# Variants of a minibinder against Tae4

The target is Tae4, a type VI secretion system amidase effector from Massilia.

Target sequence: MALLLWRGKGATMKVSFAVLRMHFPDTDSVSLEELWQWLGYPEHIGNINFSNTCAVRMSMALLGAGFPSPGAYPIKAGKFKGKMIETRQRKLSAWLVRHLGQPEKYKSGIEAQKAIGTKRGIISFFQLHGPTDNQGHIAIVGADKWQTFRCGPEREDSPTGCFWNSVEVWFWPLK

Starting binder sequence: MTDAELAELIRQFLKGKYDITQANYRAAKNSPKSTGAEVREARATFRTWRAEYLKYEVLLDEAQ

Computed backbone of the complex, before any changes:
């Protein structure tokens, strides 16, 4: 019999898009400098190794929405002092599989863009610049007017290039 | 008017404030002519309306 199937990946949690978005510190509302100051890491400001904050920002949104700590990187100051964030997109995406369940998975950013359409939720891009690239990006996507990652380098929270050219995309739709 | 129609009008008003203040902040932030004080004021205004709009979206979601 299937008692182990019942215990699967543990209980999945639900969160609405509106709640997650309310807690998401996007770059328009919270600069990279403010983010590291809030978390108690002023020494990270100006350090190229801490310039990609996408997973940190998603971690903050998840904590704000009432999820347990998504990683092992400690918060040293502010509202969530003593809780933990995840700084790496791949690890955070694996954590989301355990806590939100399986995402919709797409073999390319182009396929994902078409399939997602006007849906909203959490999106995670893998291998942004091709099969040998291990750089990724994670964010919220959707809503009526301020959607979605553009191709090009002009966004502060975007690496150079086009996210929709990524090799693989995971998408968790949210209500 | 119905409660649903009123709720949508309030949403549209708050969304409008969110959109306008966001555009103003982005313009101030990206202009070499903006003073630091102008950028800080535009950011504070945007953050105020962003908070009000996003809180209202949560209230609408919870009413579903």

All structures and effects on binding described here are a prediction model's plausible estimates, not measurements.

Round 1. R43N, in the binder's second helix, underperforms the starting design in silico. Arg43 forms a salt bridge with the target's Glu34, whereas the shorter, neutral asparagine only grazes the target's Asp28 and Ser29. The likely cost is that no firm contact replaces the bridge. The starting design remains the current lead.

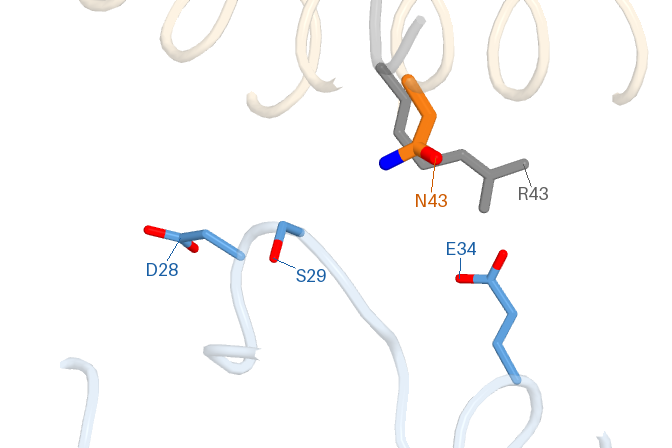
R43N with target Asp28, Ser29 and Glu34, showing the old side chain in gray, the new in orange and target residues in blue. Each close-up shows one of several predicted models, with close polar atoms joined by dashes; the text goes by what most predictions agree on, which may be fewer bonds.

Round 2. Together, R47T and L54K in the second helix are expected to reduce affinity sharply. In the current lead, Arg47 pairs with the target's Glu34, and Leu54 rests against the target's helical Arg21 and Met22. The variant cannot be placed reliably. Either losing a charge pair or putting lysine beside a target arginine could be responsible.

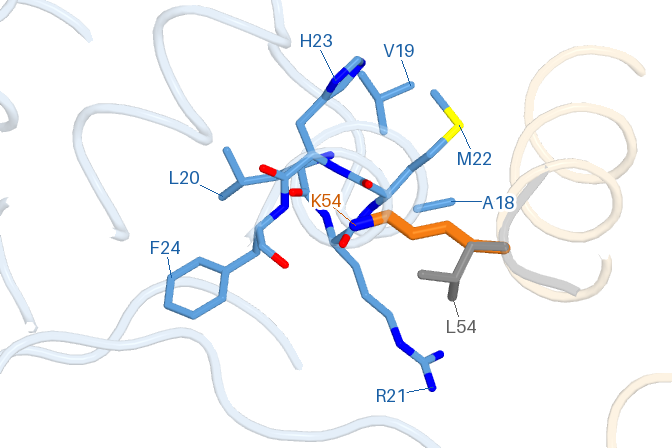
L54K laid onto the earlier design's pose, with target residues Ala18 through Phe24.

Round 3. A variant with R26Y in the first helix and Y53F in the second underperforms badly in silico. Binder Arg26 forms a salt bridge with Asp28 in a target loop, while binder Tyr53 only brushes the target's Arg21. No dependable binding mode emerges after the edits. The lost charge is the more obvious suspect, but the two effects cannot be separated.

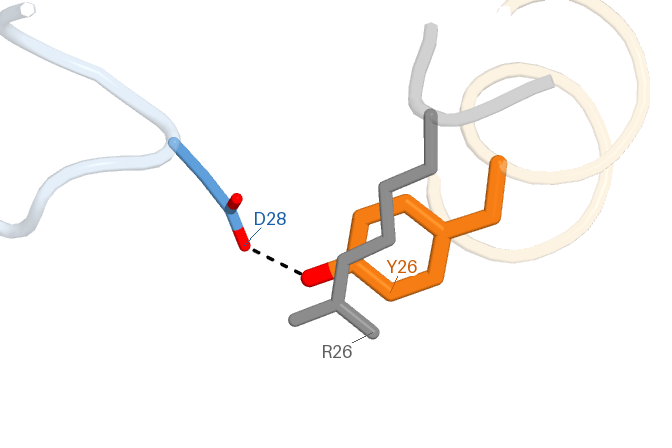
R26Y beside the target's Asp28.

Round 4. R11K in the first helix, combined with R50M in the second, is expected to reduce affinity greatly. Binder Arg11 has no lasting contact with the target, but Arg50 hydrogen-bonds to the target's Phe24 backbone, pairs with its Asp26 and lies against its Ser29. Methionine can supply bulk but neither polar interaction, which may be why the variant's placement is uncertain.

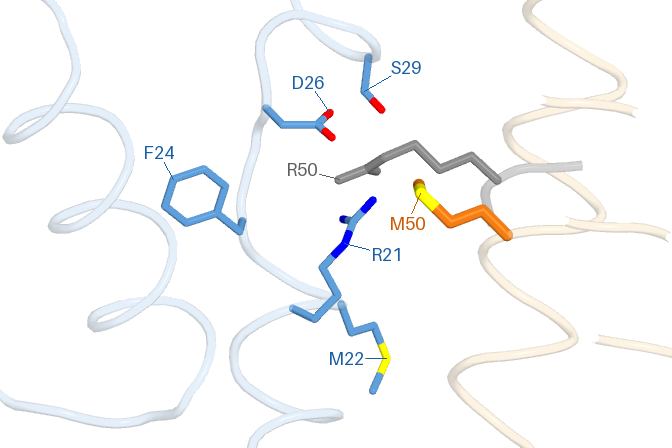
R50M among target Arg21, Met22, Phe24, Asp26 and Ser29.

Round 5. On its own, K29L in the first helix underperforms by a wide margin in silico. Lys29 forms a salt bridge with the target's Asp28, and with leucine there the complex has no trustworthy geometry. A branched hydrocarbon is probably a poor neighbor for this carboxylate.

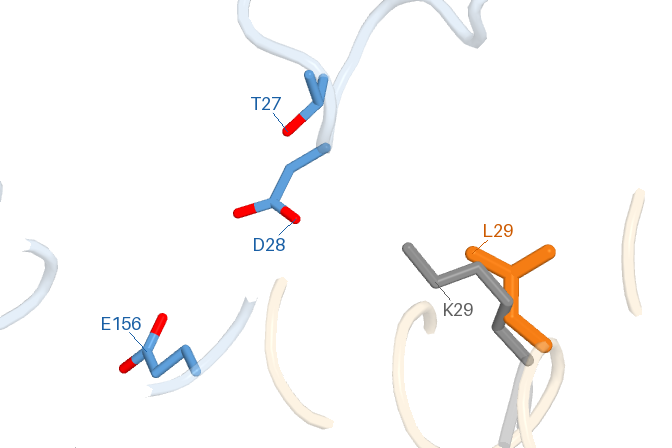
K29L with target Thr27, Asp28 and Glu156.

Round 6. The conservative first-helix edit K15R is expected to reduce affinity. Lys15 scarcely reaches the target's Asp144. Arginine does form a salt bridge with it, but also brings positive charge close to the target's Arg21, and that repulsion may outweigh the new pairing.

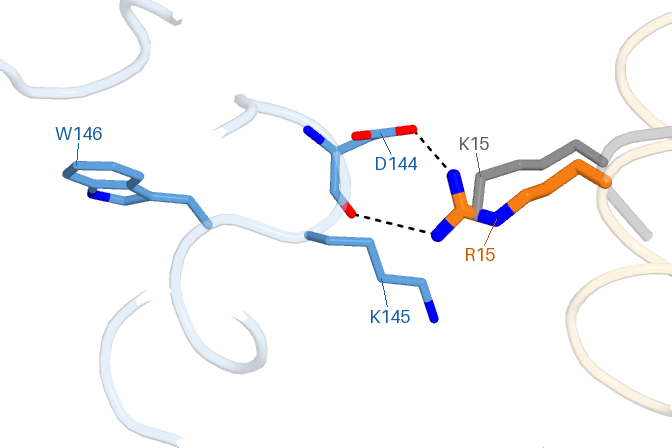
K15R near target Asp144, Lys145 and Trp146.

Round 7. With R47Y in the second helix, the binder underperforms severely in silico. Tyrosine cannot reproduce the salt bridge from Arg47 to Glu34 on a target helix, and no convincing arrangement is found. As a lone edit, it suggests that this position needs arginine's charge, its flexible reach or both.

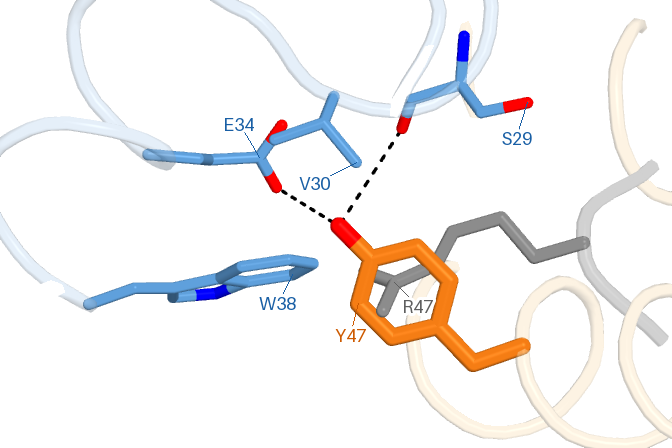
R47Y with target Ser29, Val30, Glu34 and Trp38.

Round 8. A large reduction in affinity is expected from K15T. This first-helix position trades a glancing contact with the target's Asp144 for an equally faint one with its Lys145. Such marginal contacts do not explain so large a loss.

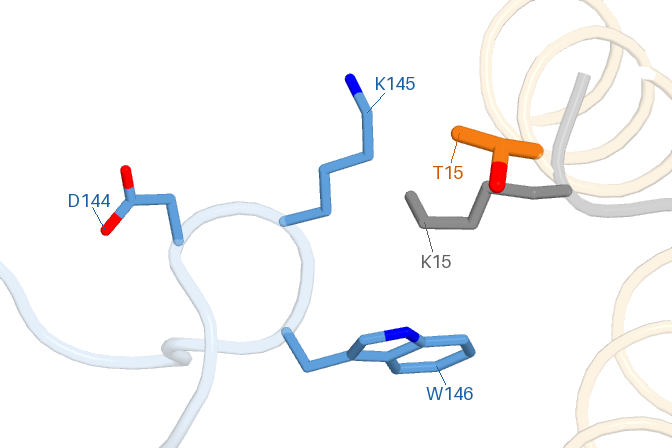
K15T near target Asp144, Lys145 and Trp146.

Round 9. R26I and L54G, one in each helix, strongly underperform in silico and leave the binding mode unresolved. Isoleucine lacks the charge that Arg26 offers the target's Asp28. Glycine removes the side chain that covers the target's Arg21 and Met22, and it also tends to destabilize helices. Either edit could account for the result.

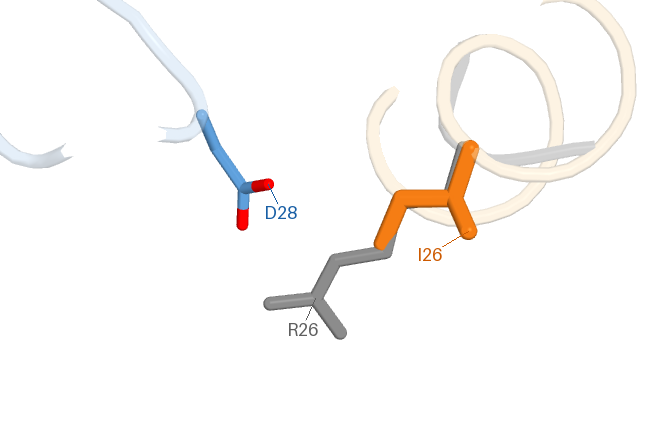
R26I laid onto the earlier design's pose, beside target Asp28.

Round 10. Pairing R11K with R50N is expected to reduce affinity steeply. As in round 4, the variant has no reliable placement. Asparagine is polar, but probably too short to span the target's Phe24, Asp26 and Ser29 as binder Arg50 does, and it has no charge. Both rounds include R11K, so a contribution from that edit cannot be excluded.

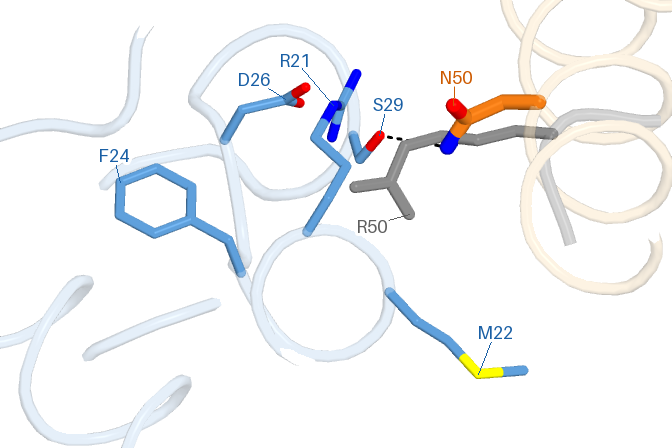
R50N among target Arg21, Met22, Phe24, Asp26 and Ser29.

Round 11. K55Y, in the second helix, outperforms the current lead in silico. Lys55 hardly meets the target's Met22, whereas tyrosine settles against it. Aromatic rings pair well with methionine, and this one plausibly extends the nonpolar patch formed by binder Leu54 and Val58. The variant becomes the current lead, so K55Y is carried forward.

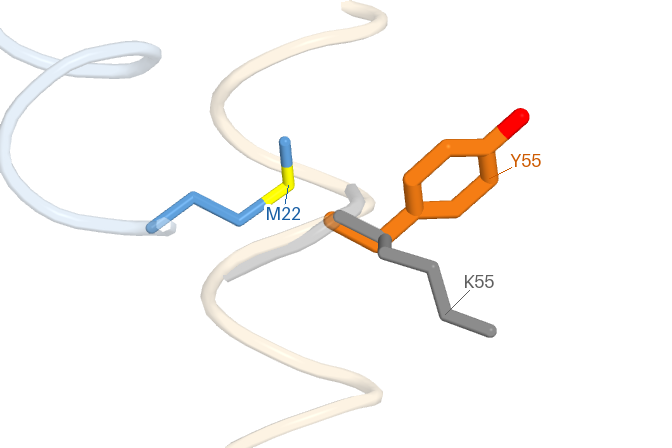
K55Y beside the target's Met22.

Round 12. The first-helix edit Q22F is expected to reduce affinity drastically. Gln22 hydrogen-bonds to the target's Asp28, while the phenylalanine variant cannot be positioned with any certainty. A bulky ring with no hydrogen-bond donor presumably fits poorly on this side of the carboxylate.

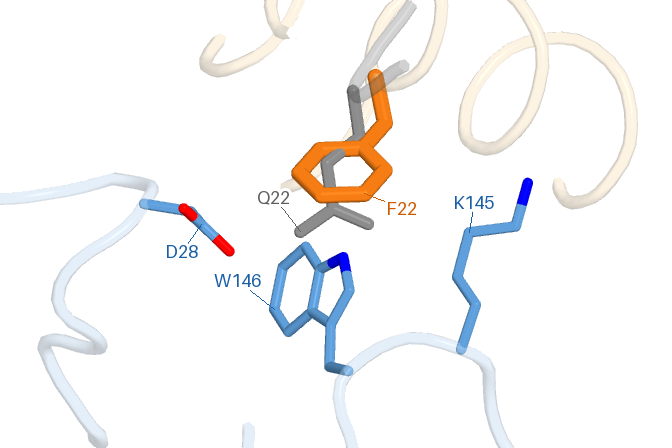
Q22F with target Asp28, Lys145 and Trp146.

Round 13. D19Y in the first helix, together with R50M, underperforms in silico. Binder Asp19 has no stable partner, whereas Tyr19 lies against the target's Asp144. Met50 still meets the target's Ser29 but loses arginine's bonds to its Phe24 and Asp26. Elsewhere, binder Tyr18 gains a hydrogen bond to target Arg21, and binder Phe46 gains contact with target Ser29. These additions apparently fail to repay the polar losses.

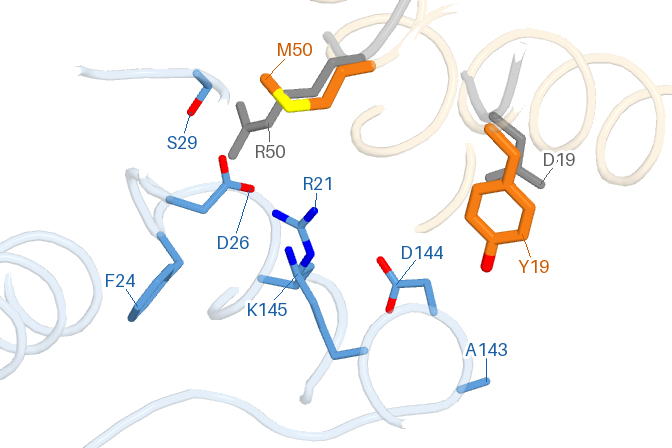
R50M and D19Y with target residues including Phe24, Asp26, Ser29 and Asp144.

Round 14. Two first-helix edits, I20T and Y25F, are together expected to enhance affinity. Position 20 has no persistent target contact before or after, and Phe25 leans on the target's Asp28 as tyrosine does. Binder Arg43 gives up its bonds to target Glu34 and the Ser29 backbone, instead bonding to the backbone of Thr27 and Asp28 and resting on Ser29. Binder Lys29 loses its bridge to Asp28 in this model. These shifts do not clearly explain the gain, and both edits join the current lead.

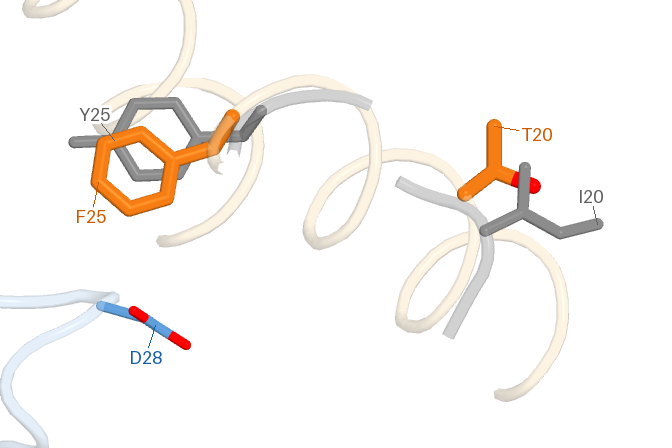
Y25F and I20T, with the target's Asp28.

Round 15. D61Y, near the end of the second helix, leaves predicted affinity essentially unchanged. Asp61 sits against the target's Ala18 in the current lead, while tyrosine meets the target's Ser16 and Lys175. One peripheral contact seems about as useful as another, and the edit is not kept.

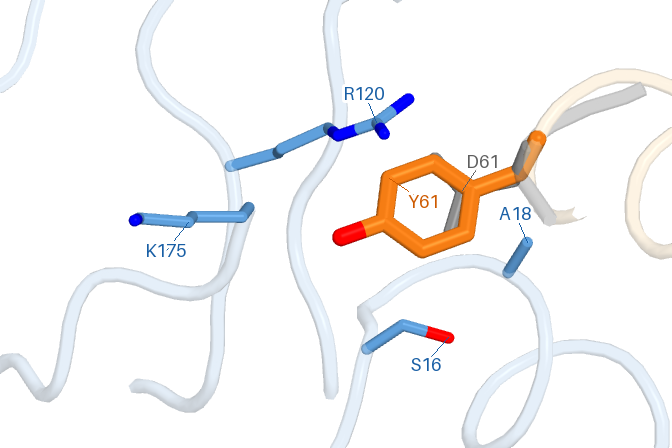
D61Y with target Ser16, Ala18, Arg120 and Lys175.

Round 16. In silico, the first-helix pair Y18W and F25R underperforms heavily. In the current lead, Tyr18 hydrogen-bonds to the target's Arg21 and Phe25 covers its Asp28, but the variant has no well-defined position. Losing either the tyrosine hydroxyl or the ring at position 25 may be to blame. Extra positive charge near Asp28 is evidently no guarantee of a gain.

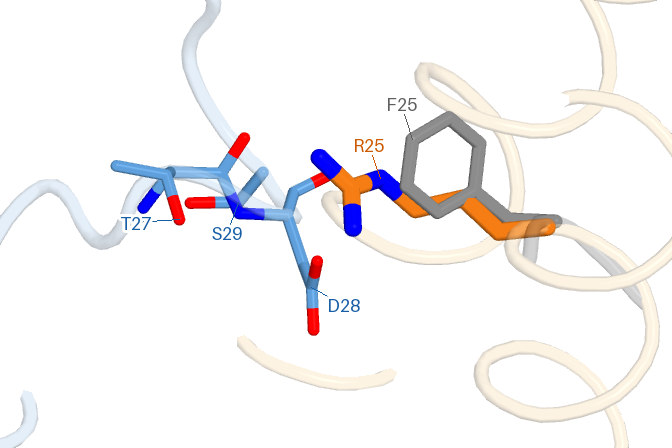
F25R laid onto the earlier design's pose, with target Thr27, Asp28 and Ser29.

Round 17. With R43H and E52I in the second helix, the binder outperforms the current lead in silico. Arg43 bonds to the target backbone at Thr27 and Asp28 and lies against Ser29 and Ser31, whereas His43 bonds to that backbone at Asp28 and Ser29. Neither Glu52 nor Ile52 engages the target consistently. Binder Arg50 and Asp61 lose their packing against target Asp26 and Ala18, respectively. Histidine may hold the loop with a less flexible side chain, but neither edit can be credited alone. Both are kept.

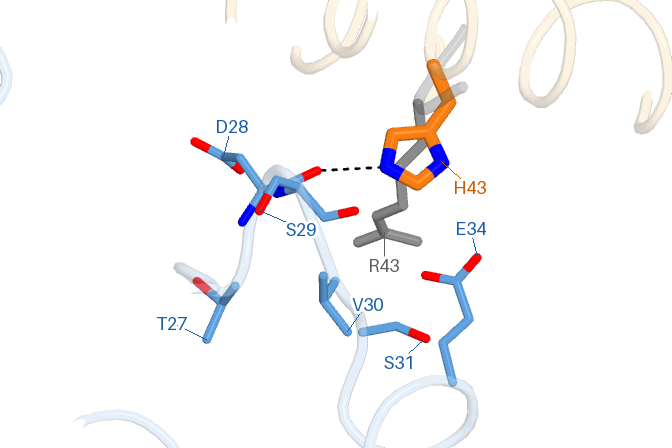
R43H with target residues Thr27 through Ser31 and Glu34.

The best design of the series carries I20T, Y25F, R43H, E52I and K55Y. It far outperforms the starting design in silico, and its interface is predicted with confidence.

Final binder sequence: MTDAELAELIRQFLKGKYDTTQANFRAAKNSPKSTGAEVREAHATFRTWRAIYLYYEVLLDEAQ

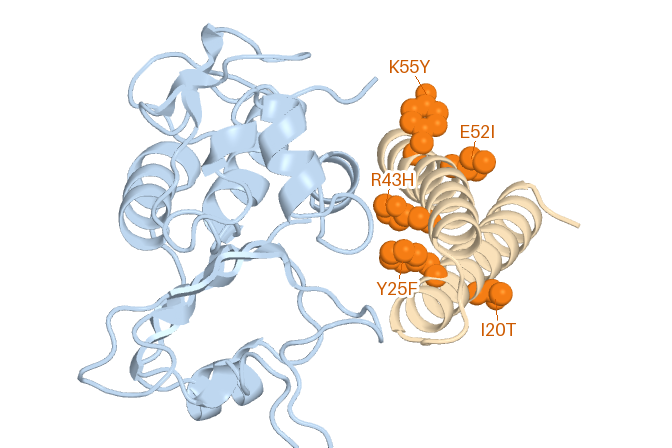
The final complex, with the target in pale blue, the binder in pale orange and side chains that differ from the start as orange spheres.

The predictions favor a binder that surrounds the target's acidic loop with positive charges and hydrogen-bond donors. In the final model, target Asp28 receives a hydrogen bond from binder Gln22 and salt bridges from Arg26 and, once again, Lys29, with the rings of Phe25 and Phe46 alongside. Binder Arg50 holds the target's Asp26 and Phe24 backbone, while binder Arg47 reaches its Glu34 and Ser29 backbone. Position 43 appears able to do without a salt bridge if it bonds to the loop backbone, as histidine does.

Next to this polar region, the target helix bearing Ala18, Val19 and Met22 is best matched by nonpolar or aromatic side chains, supplied by binder Leu54, Tyr55 and Val58. K55Y is the only edit whose predicted benefit is seen in isolation. Binder position 61 tolerates either aspartate or tyrosine, while position 15 fares better with lysine than with arginine or threonine.

The predictions disfavor replacing the binder's polar partners of Asp28 and Glu34 with hydrophobic or aromatic groups, most clearly at positions 22, 29 and 47. Paired edits also argue, less directly, against giving up binder Arg26, Arg50 or Leu54, and positive charge close to the target's Arg21 appears best avoided.